# Redesigning a minibinder for NifX

The target is the bacterial nitrogen fixation protein NifX.

Target sequence: MKIAFTSSTGEMIDQHFGMTSAFTVWEVEADKAEYLKTIAVEDNDSDEEDRIMSKAEAIADCAIVYTVRIGGPAAAKLVAKKIHPMKTNEPVPVSDAVARLQEVLQGNPPPWLRKALNKGNTPSFLED

Starting binder sequence: SPYFLFFPFTDDNFESNRAWAYEFIRYALKEAREKEGGEEAEELYEYIRDIAAQFEYEFDEYLQ

Computed backbone of the complex, before any changes:
Amino acid sequence: MKIAFTSSTGEMIDQHFGMTSAFTVWEVEADKAEYLKTIAVEDNDSDEEDRIMSKAEAIADCAIVYTVRIGGPAAAKLVAKKIHPMKTNEPVPVSDAVARLQEVLQGNPPPWLRKALNKGNTPSFLED
Amino acid sequence: SPYFLFFPFTDDNFESNRAWAYEFIRYALKEAREKEGGEEAEELYEYIRDIAAQFEYEFDEYLQ
Repeated sequence: MKIAFTSSTGEMIDQHFGMTSAFTVWEVEADKAEYLKTIAVEDNDSDEEDRIMSKAEAIADCAIVYTVRIGGPAAAKLVAKKIHPMKTNEPVPVSDAVARLQEVLQGNPPPWLRKALNKGNTPSFLED
Repeated sequence: SPYFLFFPFTDDNFESNRAWAYEFIRYALKEAREKEGGEEAEELYEYIRDIAAQFEYEFDEYLQ
């Protein structure tokens, strides 16, 4: 599954969702994880809601976004799009977040996380 | 499907996350009402209900 991180360096989750200029994206599975790409997010003169929706669209194929901070309105928009915000409250290494996620995937993941494993891959709902 | 807004890895500050969850719930209820019913709205209401219970909020306060 694809995981987005609000990162200024690609190494640390260190940005507020509303202020991030980029998303670092990884492909993460229980037994492997790899850097995929960095998505630049341009700051335009649009209002706040349009900027939130533009960022949500940039990561639309991601199941999770890790961020230091996110406001309630932005988080509600993401969840409505089945993008799960994970608020760290403090800077965290991307590698630590990935390792913790893999530990959960190897154990007993909650149902939403099990469903998220297929997001951005060959859709299983098309298997007929 | 259960919805977890916070994945436990680096944050165990319940009171800070509870205050934030209140604001999230208000806006998420607005999103759910705008869907005007159906399966998608029901899934979002279930998610909001789970978050409210997780942070010890009374669900009726937000749906009445």

Every structure and outcome here is a computational prediction, with no experiment to confirm it.

## 1. What does S1E do at the start of the chain?

The starting binder is the first working design. Its Ser1, in the opening loop, has no stable target contact.

Prediction: Predicted affinity is essentially unchanged. The binder shifts, but Glu1 finds no partner either. The mutation is dropped, as only predicted gains are carried forward.

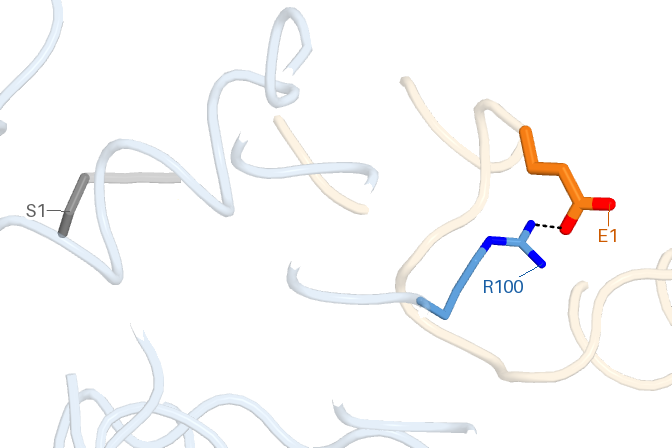
S1E near target Arg100, with the old side chain overlaid in gray, the new one in orange and the target in blue. In every panel, a dashed line is a polar contact in that particular model; some don't hold up in repeat predictions, and the text doesn't count them.

## 2. How does F7P/N17M affect binding?

Binder Phe7, in the loop, rests against target Met86, Val104, Trp112 and Leu113. Asn17, in the binder's first helix, hydrogen-bonds to target Asn89.

Prediction: The pair is predicted to diminish binding. The binder moves, and both new residues merely graze the target. Lost nonpolar packing, the missing hydrogen bond or proline's rigidity could each be responsible.

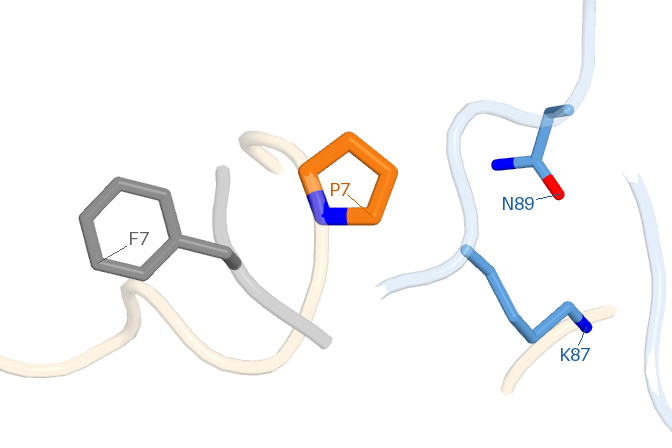
F7P beside target Lys87 and Asn89.

## 3. What comes of D11E/K35A?

The binder's loop residue Asp11 has no lasting target contact, and its first-helix Lys35 only brushes target Ala80.

Prediction: Computed affinity holds steady. Neither new residue engages the target. The binder settles differently, with its Glu39 replacing its Glu43 in a salt bridge to target Lys82, perhaps an even trade.

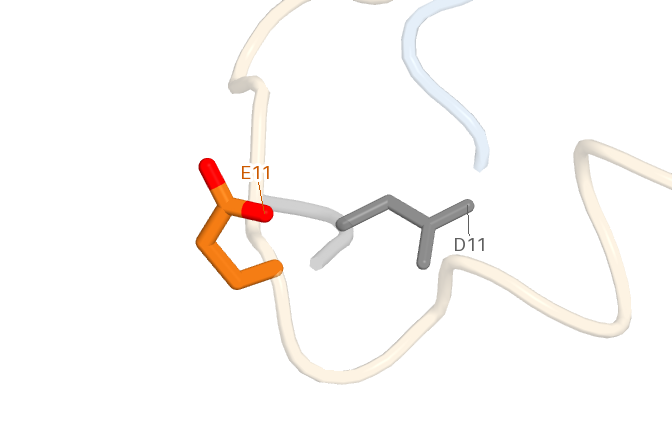
D11E, with no target residue close enough to show.

## 4. Where does S1W/W20H take the design?

Binder Ser1 is unengaged, while Trp20, in the first helix, lies against target Ile70, Ala75 and Lys87 and hydrogen-bonds to the Ile70 backbone.

Prediction: Predicted affinity falls sharply, and the binder cannot be placed reliably. W20H is the likelier cause, since histidine offers much less nonpolar surface, but the mutations are not tested separately.

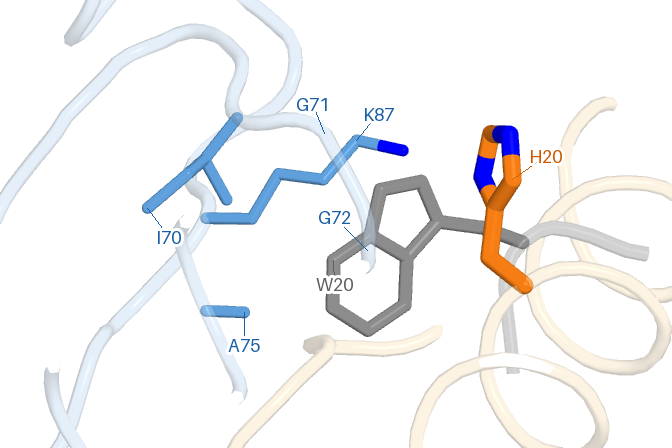
W20H among target Ile70, Ala75 and Lys87.

## 5. What is the effect of P8M/F24W?

Pro8, in the binder's loop, skims target Met86. Phe24, in its first helix, sits on target Ala75, Ala76 and Val79.

Prediction: This design is predicted to diminish binding. Its bound arrangement is uncertain. Tryptophan may be too bulky to lie against the target helix, though removing proline could also loosen the loop.

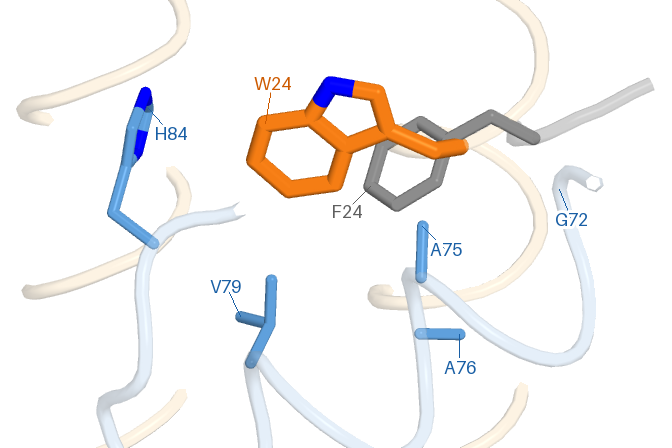
F24W facing target Ala75, Ala76 and Val79.

## 6. How does the loop respond to L5Y/F6W?

Binder Leu5 and Phe6 both lightly touch target Met86, with the latter also brushing target Pro85.

Prediction: Modelled binding stays about the same. In a shifted pose, binder Trp6 leans on target Pro110 and Trp112, which binder Tyr5 only just reaches. The added contacts bring no evident benefit.

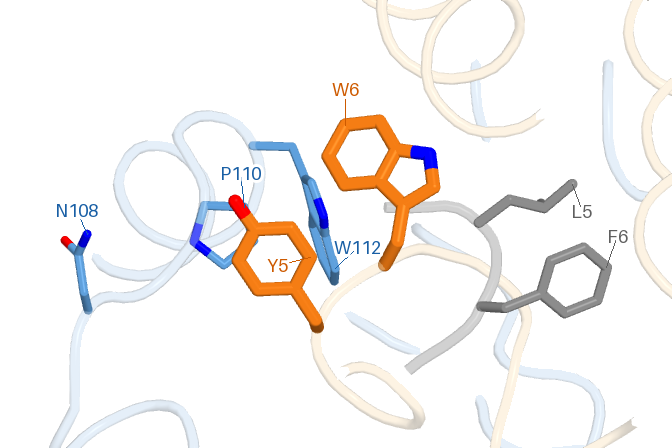
L5Y/F6W near target Asn108, Pro110 and Trp112.

## 7. What happens with E31Q/E43G?

Glu31, in the binder's first helix, contacts target Ala76 and forms a salt bridge with Lys77. Glu43, in its second helix, pairs with target Lys82.

Prediction: Predicted affinity falls, and no dependable pose emerges. Removing the negative charges opposite these lysines is a plausible cause, although each mutation's share is unknown.

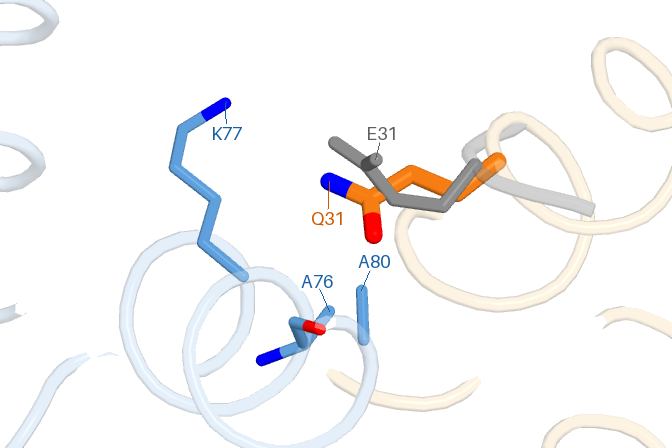
E31Q beside target Ala76, Lys77 and Ala80.

## 8. What does F7I change?

A branched side chain replaces binder Phe7, whose ring meets target Met86, Val104, Trp112 and Leu113.

Prediction: Little changes in predicted affinity. Binder Ile7 settles against target Tyr66 and Thr88 instead, suggesting that this loop position has more than one way to bury a nonpolar group.

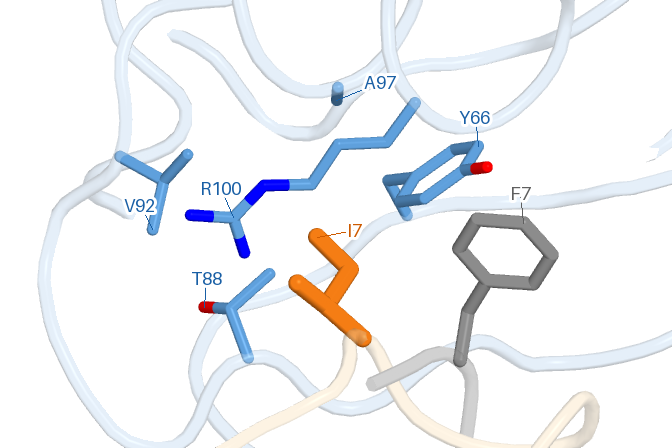
F7I with target Tyr66, Thr88 and their neighbors.

## 9. How does W20D fare?

Aspartate replaces binder Trp20, which covers target Ile70, Ala75 and Lys87.

Prediction: The mutation is predicted to diminish binding greatly, leaving no trustworthy pose. This time the loss belongs to position 20 alone. A short, charged side chain probably cannot cover this largely nonpolar patch, and is costly to remove from water.

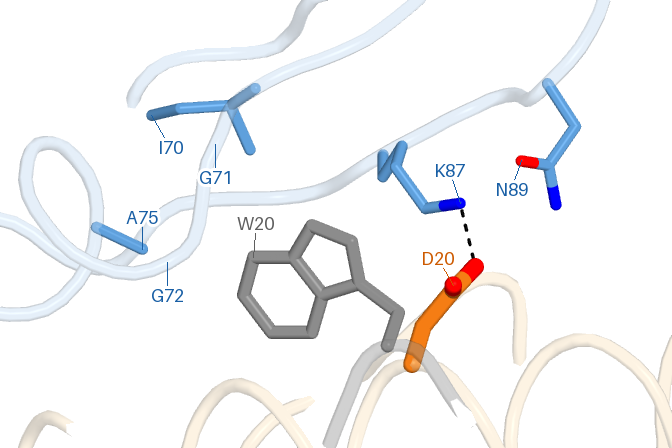
W20D amid target Ile70, Ala75 and Lys87.

## 10. What follows from N17F/W20F?

Both binder residues make hydrogen bonds: Asn17 to target Asn89, and Trp20 to the backbone of target Ile70.

Prediction: Predicted affinity rises, and this becomes the working design. The binder repositions without those bonds. Its Phe17 rests on target Lys87, while its Phe20 spreads across target Ile70, Gly71, Gly72, Ala75 and Lys87. Rings can lie close to glycine backbone and along lysine's carbon chain, so better packing may explain the gain, which belongs to the pair.

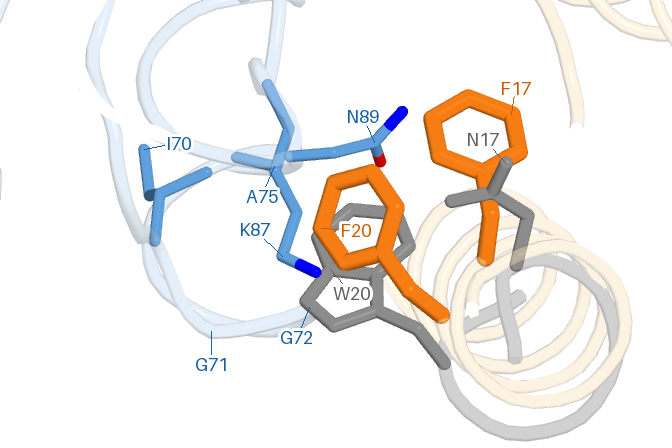
N17F/W20F with target Ile70, Gly71, Gly72, Ala75, Lys87 and Asn89.

## 11. What does L5Y do on its own?

In the new working design, the binder's loop residue Leu5 has no consistent target contact.

Prediction: L5Y is predicted to boost binding and joins the working design. Tyr5 nestles against target His84, Met86 and Trp112 and hydrogen-bonds to that histidine. A ring with a polar tip seems to suit this mixed surface. The same mutation brings no gain in design 6, so its value probably depends on the pose or neighboring residues.

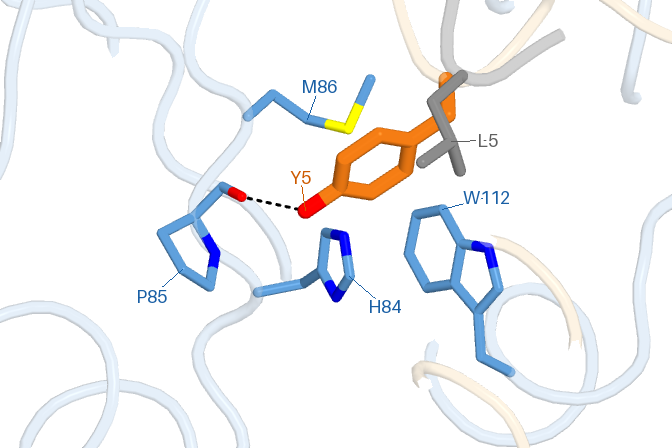
L5Y beside target His84, Met86 and Trp112.

## 12. How does F24L/G38T play out?

Binder Phe24 now contacts target Ala75, Ala76, Val79 and Pro85. Gly38, in a loop between the binder's helices, has no steady partner on the target.

Prediction: Computed affinity falls steeply. Binder Leu24 misses target Ala76, and binder Thr38 stays unengaged. The binder also loses its Tyr5 hydrogen bond and its Phe20 contacts with the target glycines. Leucine may fill the site poorly enough to disturb other anchors.

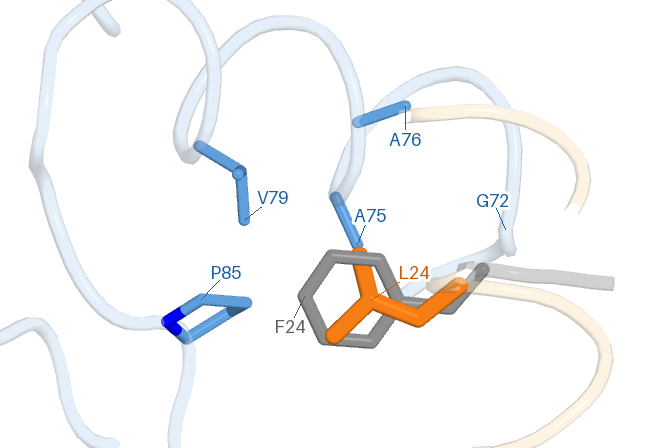
F24L opposite target Ala75, Ala76, Val79 and Pro85.

## 13. What results from F4Y/Y27H?

Phe4, in the binder's loop, sits among target Met86, Leu101, Val104 and Trp112. Its first-helix Tyr27 lies on target Pro73.

Prediction: The pair is predicted to diminish binding substantially. The binder shifts, and its Tyr4 only skims target Trp112, while its His27 contacts target Gly72 and Pro73. Binder Tyr5 loses its hydrogen bond. The likelier culprit is the hydroxyl added at position 4, awkward in such oily surroundings.

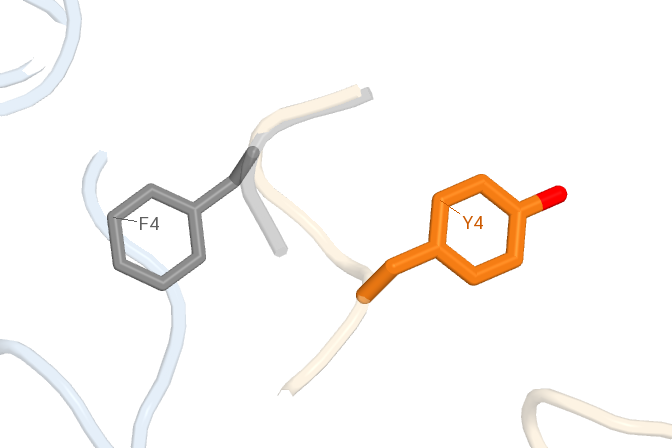
F4Y, with no target residue near enough to appear.

## 14. Where does F20W/I51M lead?

Binder Phe20 spans target Ile70 to Gly72, Ala75 and Lys87. Ile51, in the binder's second helix, touches target His84 and Trp112.

Prediction: Expected affinity is about level, so the working design stands. Binder Trp20 regains the hydrogen bond to target Ile70 but covers less of the patch, and binder Met51 additionally reaches target Val79. Either ring appears acceptable at position 20, though the mutations could offset each other.

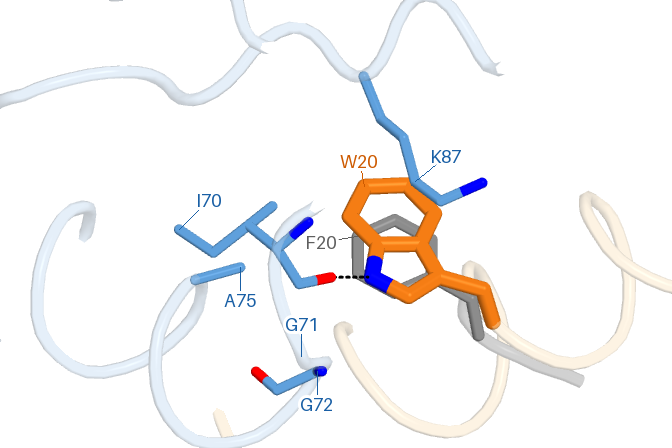
F20W near target Ile70, Gly71, Gly72, Ala75 and Lys87.

## 15. What does E23D/F24L do to the first helix?

Binder Glu23 contacts target Gly72 and Pro73, hydrogen-bonding to the glycine's backbone. Its neighbor Phe24 covers target Ala75, Ala76, Val79 and Pro85.

Prediction: Predicted affinity falls a long way. Binder Asp23 loses hold of the target, and Leu24 keeps only target Pro85. Both replacements are shorter, so inadequate reach is a reasonable explanation.

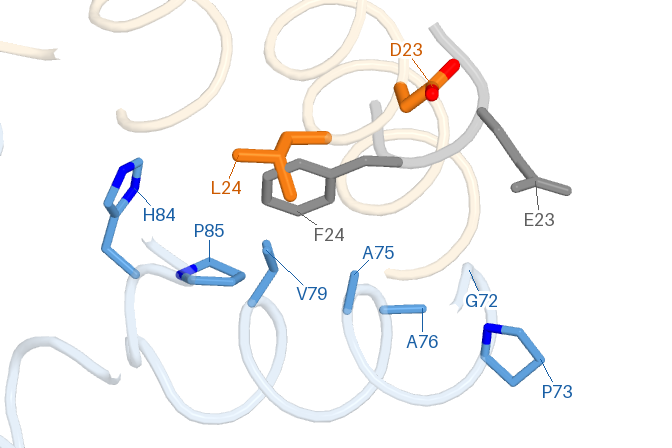
E23D/F24L with target Gly72, Pro73, Ala75, Ala76, Val79 and Pro85.

## 16. How does F4Y/F7P compare?

In the binder's loop, Phe4 occupies the nonpolar site around target Leu101 and Val104, and Phe7 now rests on target Thr88.

Prediction: These mutations are predicted to diminish binding severely. With no reliable pose, contacts cannot explain the result. Each mutation also appears in an earlier unfavorable pair, so either or both may contribute.

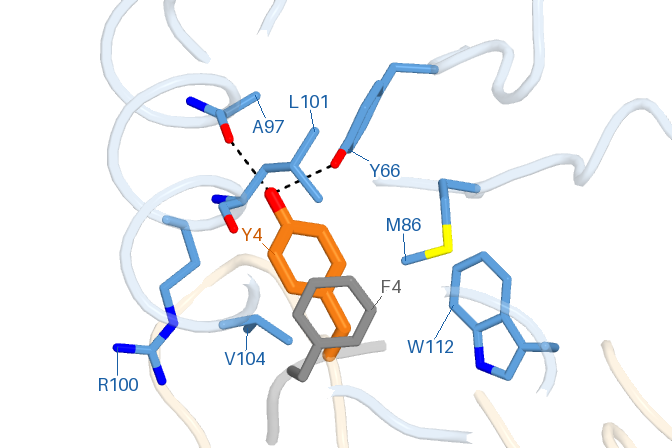
F4Y among target Met86, Leu101, Val104 and Trp112.

## 17. What is the outcome of F24Q?

A polar amide replaces binder Phe24, the ring against target Ala75, Ala76, Val79 and Pro85.

Prediction: Modelled affinity falls dramatically, and the binder's placement becomes uncertain. This lone mutation isolates position 24. The surrounding target side chains offer no hydrogen bonds, which probably makes glutamine costly to bury.

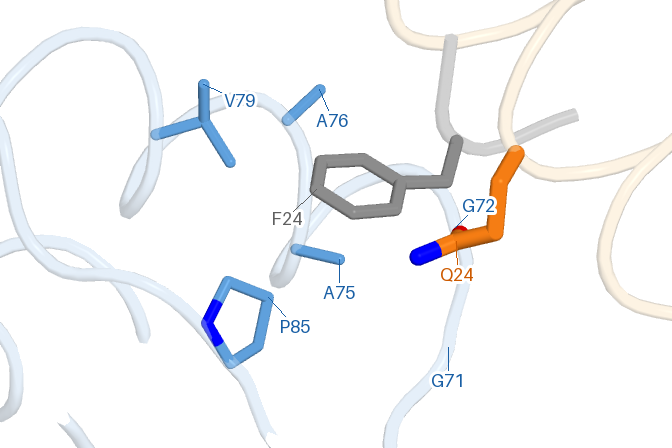
F24Q facing target Ala75, Ala76, Val79 and Pro85.

## 18. What does P8D/F24L bring?

The binder's loop residue Pro8 now has no stable target contact, while its Phe24 lies on target Ala75, Ala76, Val79 and Pro85.

Prediction: The combination is predicted to diminish binding heavily. Binder Asp8 gains a salt bridge to target Arg100, but in the shifted pose Leu24 retains only target Pro85, and binder Tyr5 leaves target His84. Every design containing F24L suffers a large predicted loss, which implicates leucine without isolating it.

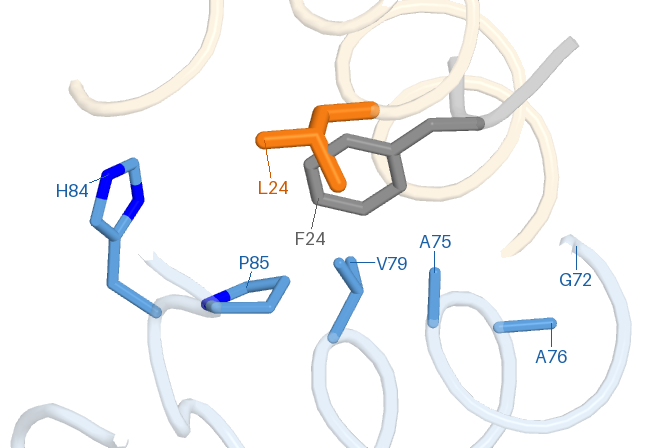
F24L near target Ala75, Ala76, Val79, His84 and Pro85.

## What does NifX want from a binder?

The best design overall is design 11, which carries L5Y/N17F/W20F. Its interface is modelled with confidence, and its predicted binding is far better than the starting binder's.

Final binder sequence: SPYFYFFPFTDDNFESFRAFAYEFIRYALKEAREKEGGEEAEELYEYIRDIAAQFEYEFDEYLQ

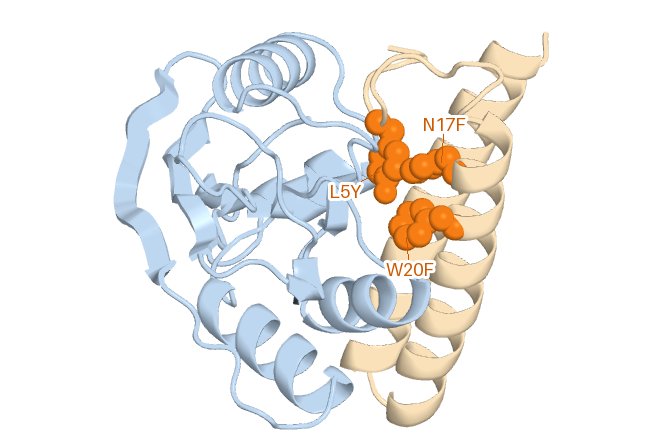
The final complex, with the target in pale blue, the binder in pale orange and the L5Y/N17F/W20F side chains as orange spheres.

The predictions favor aromatic side chains along the binder's first helix. Phe24 suits the patch around target Ala75 and Val79, and no design replacing it does as well. Position 20 calls for a large nonpolar ring over target Ile70, with phenylalanine favored together with binder Phe17, and tryptophan apparently tolerated.

In the binder's loop, they favor Phe4 in the oily site around target Leu101, and Tyr5 positioned to hydrogen-bond with target His84. Polar contacts complete the modelled interface: binder Glu23 reaches the backbone of target Gly72, and binder Glu31 and Asp50 pair with target Lys77 and Lys115, respectively, though none is tested alone.

The clearest things to avoid in the binder are aspartate at 20 and glutamine at 24. Paired mutations also argue against histidine at 20, leucine or tryptophan at 24, tyrosine at 4, proline at 7 and removing the acids that face the target's lysines.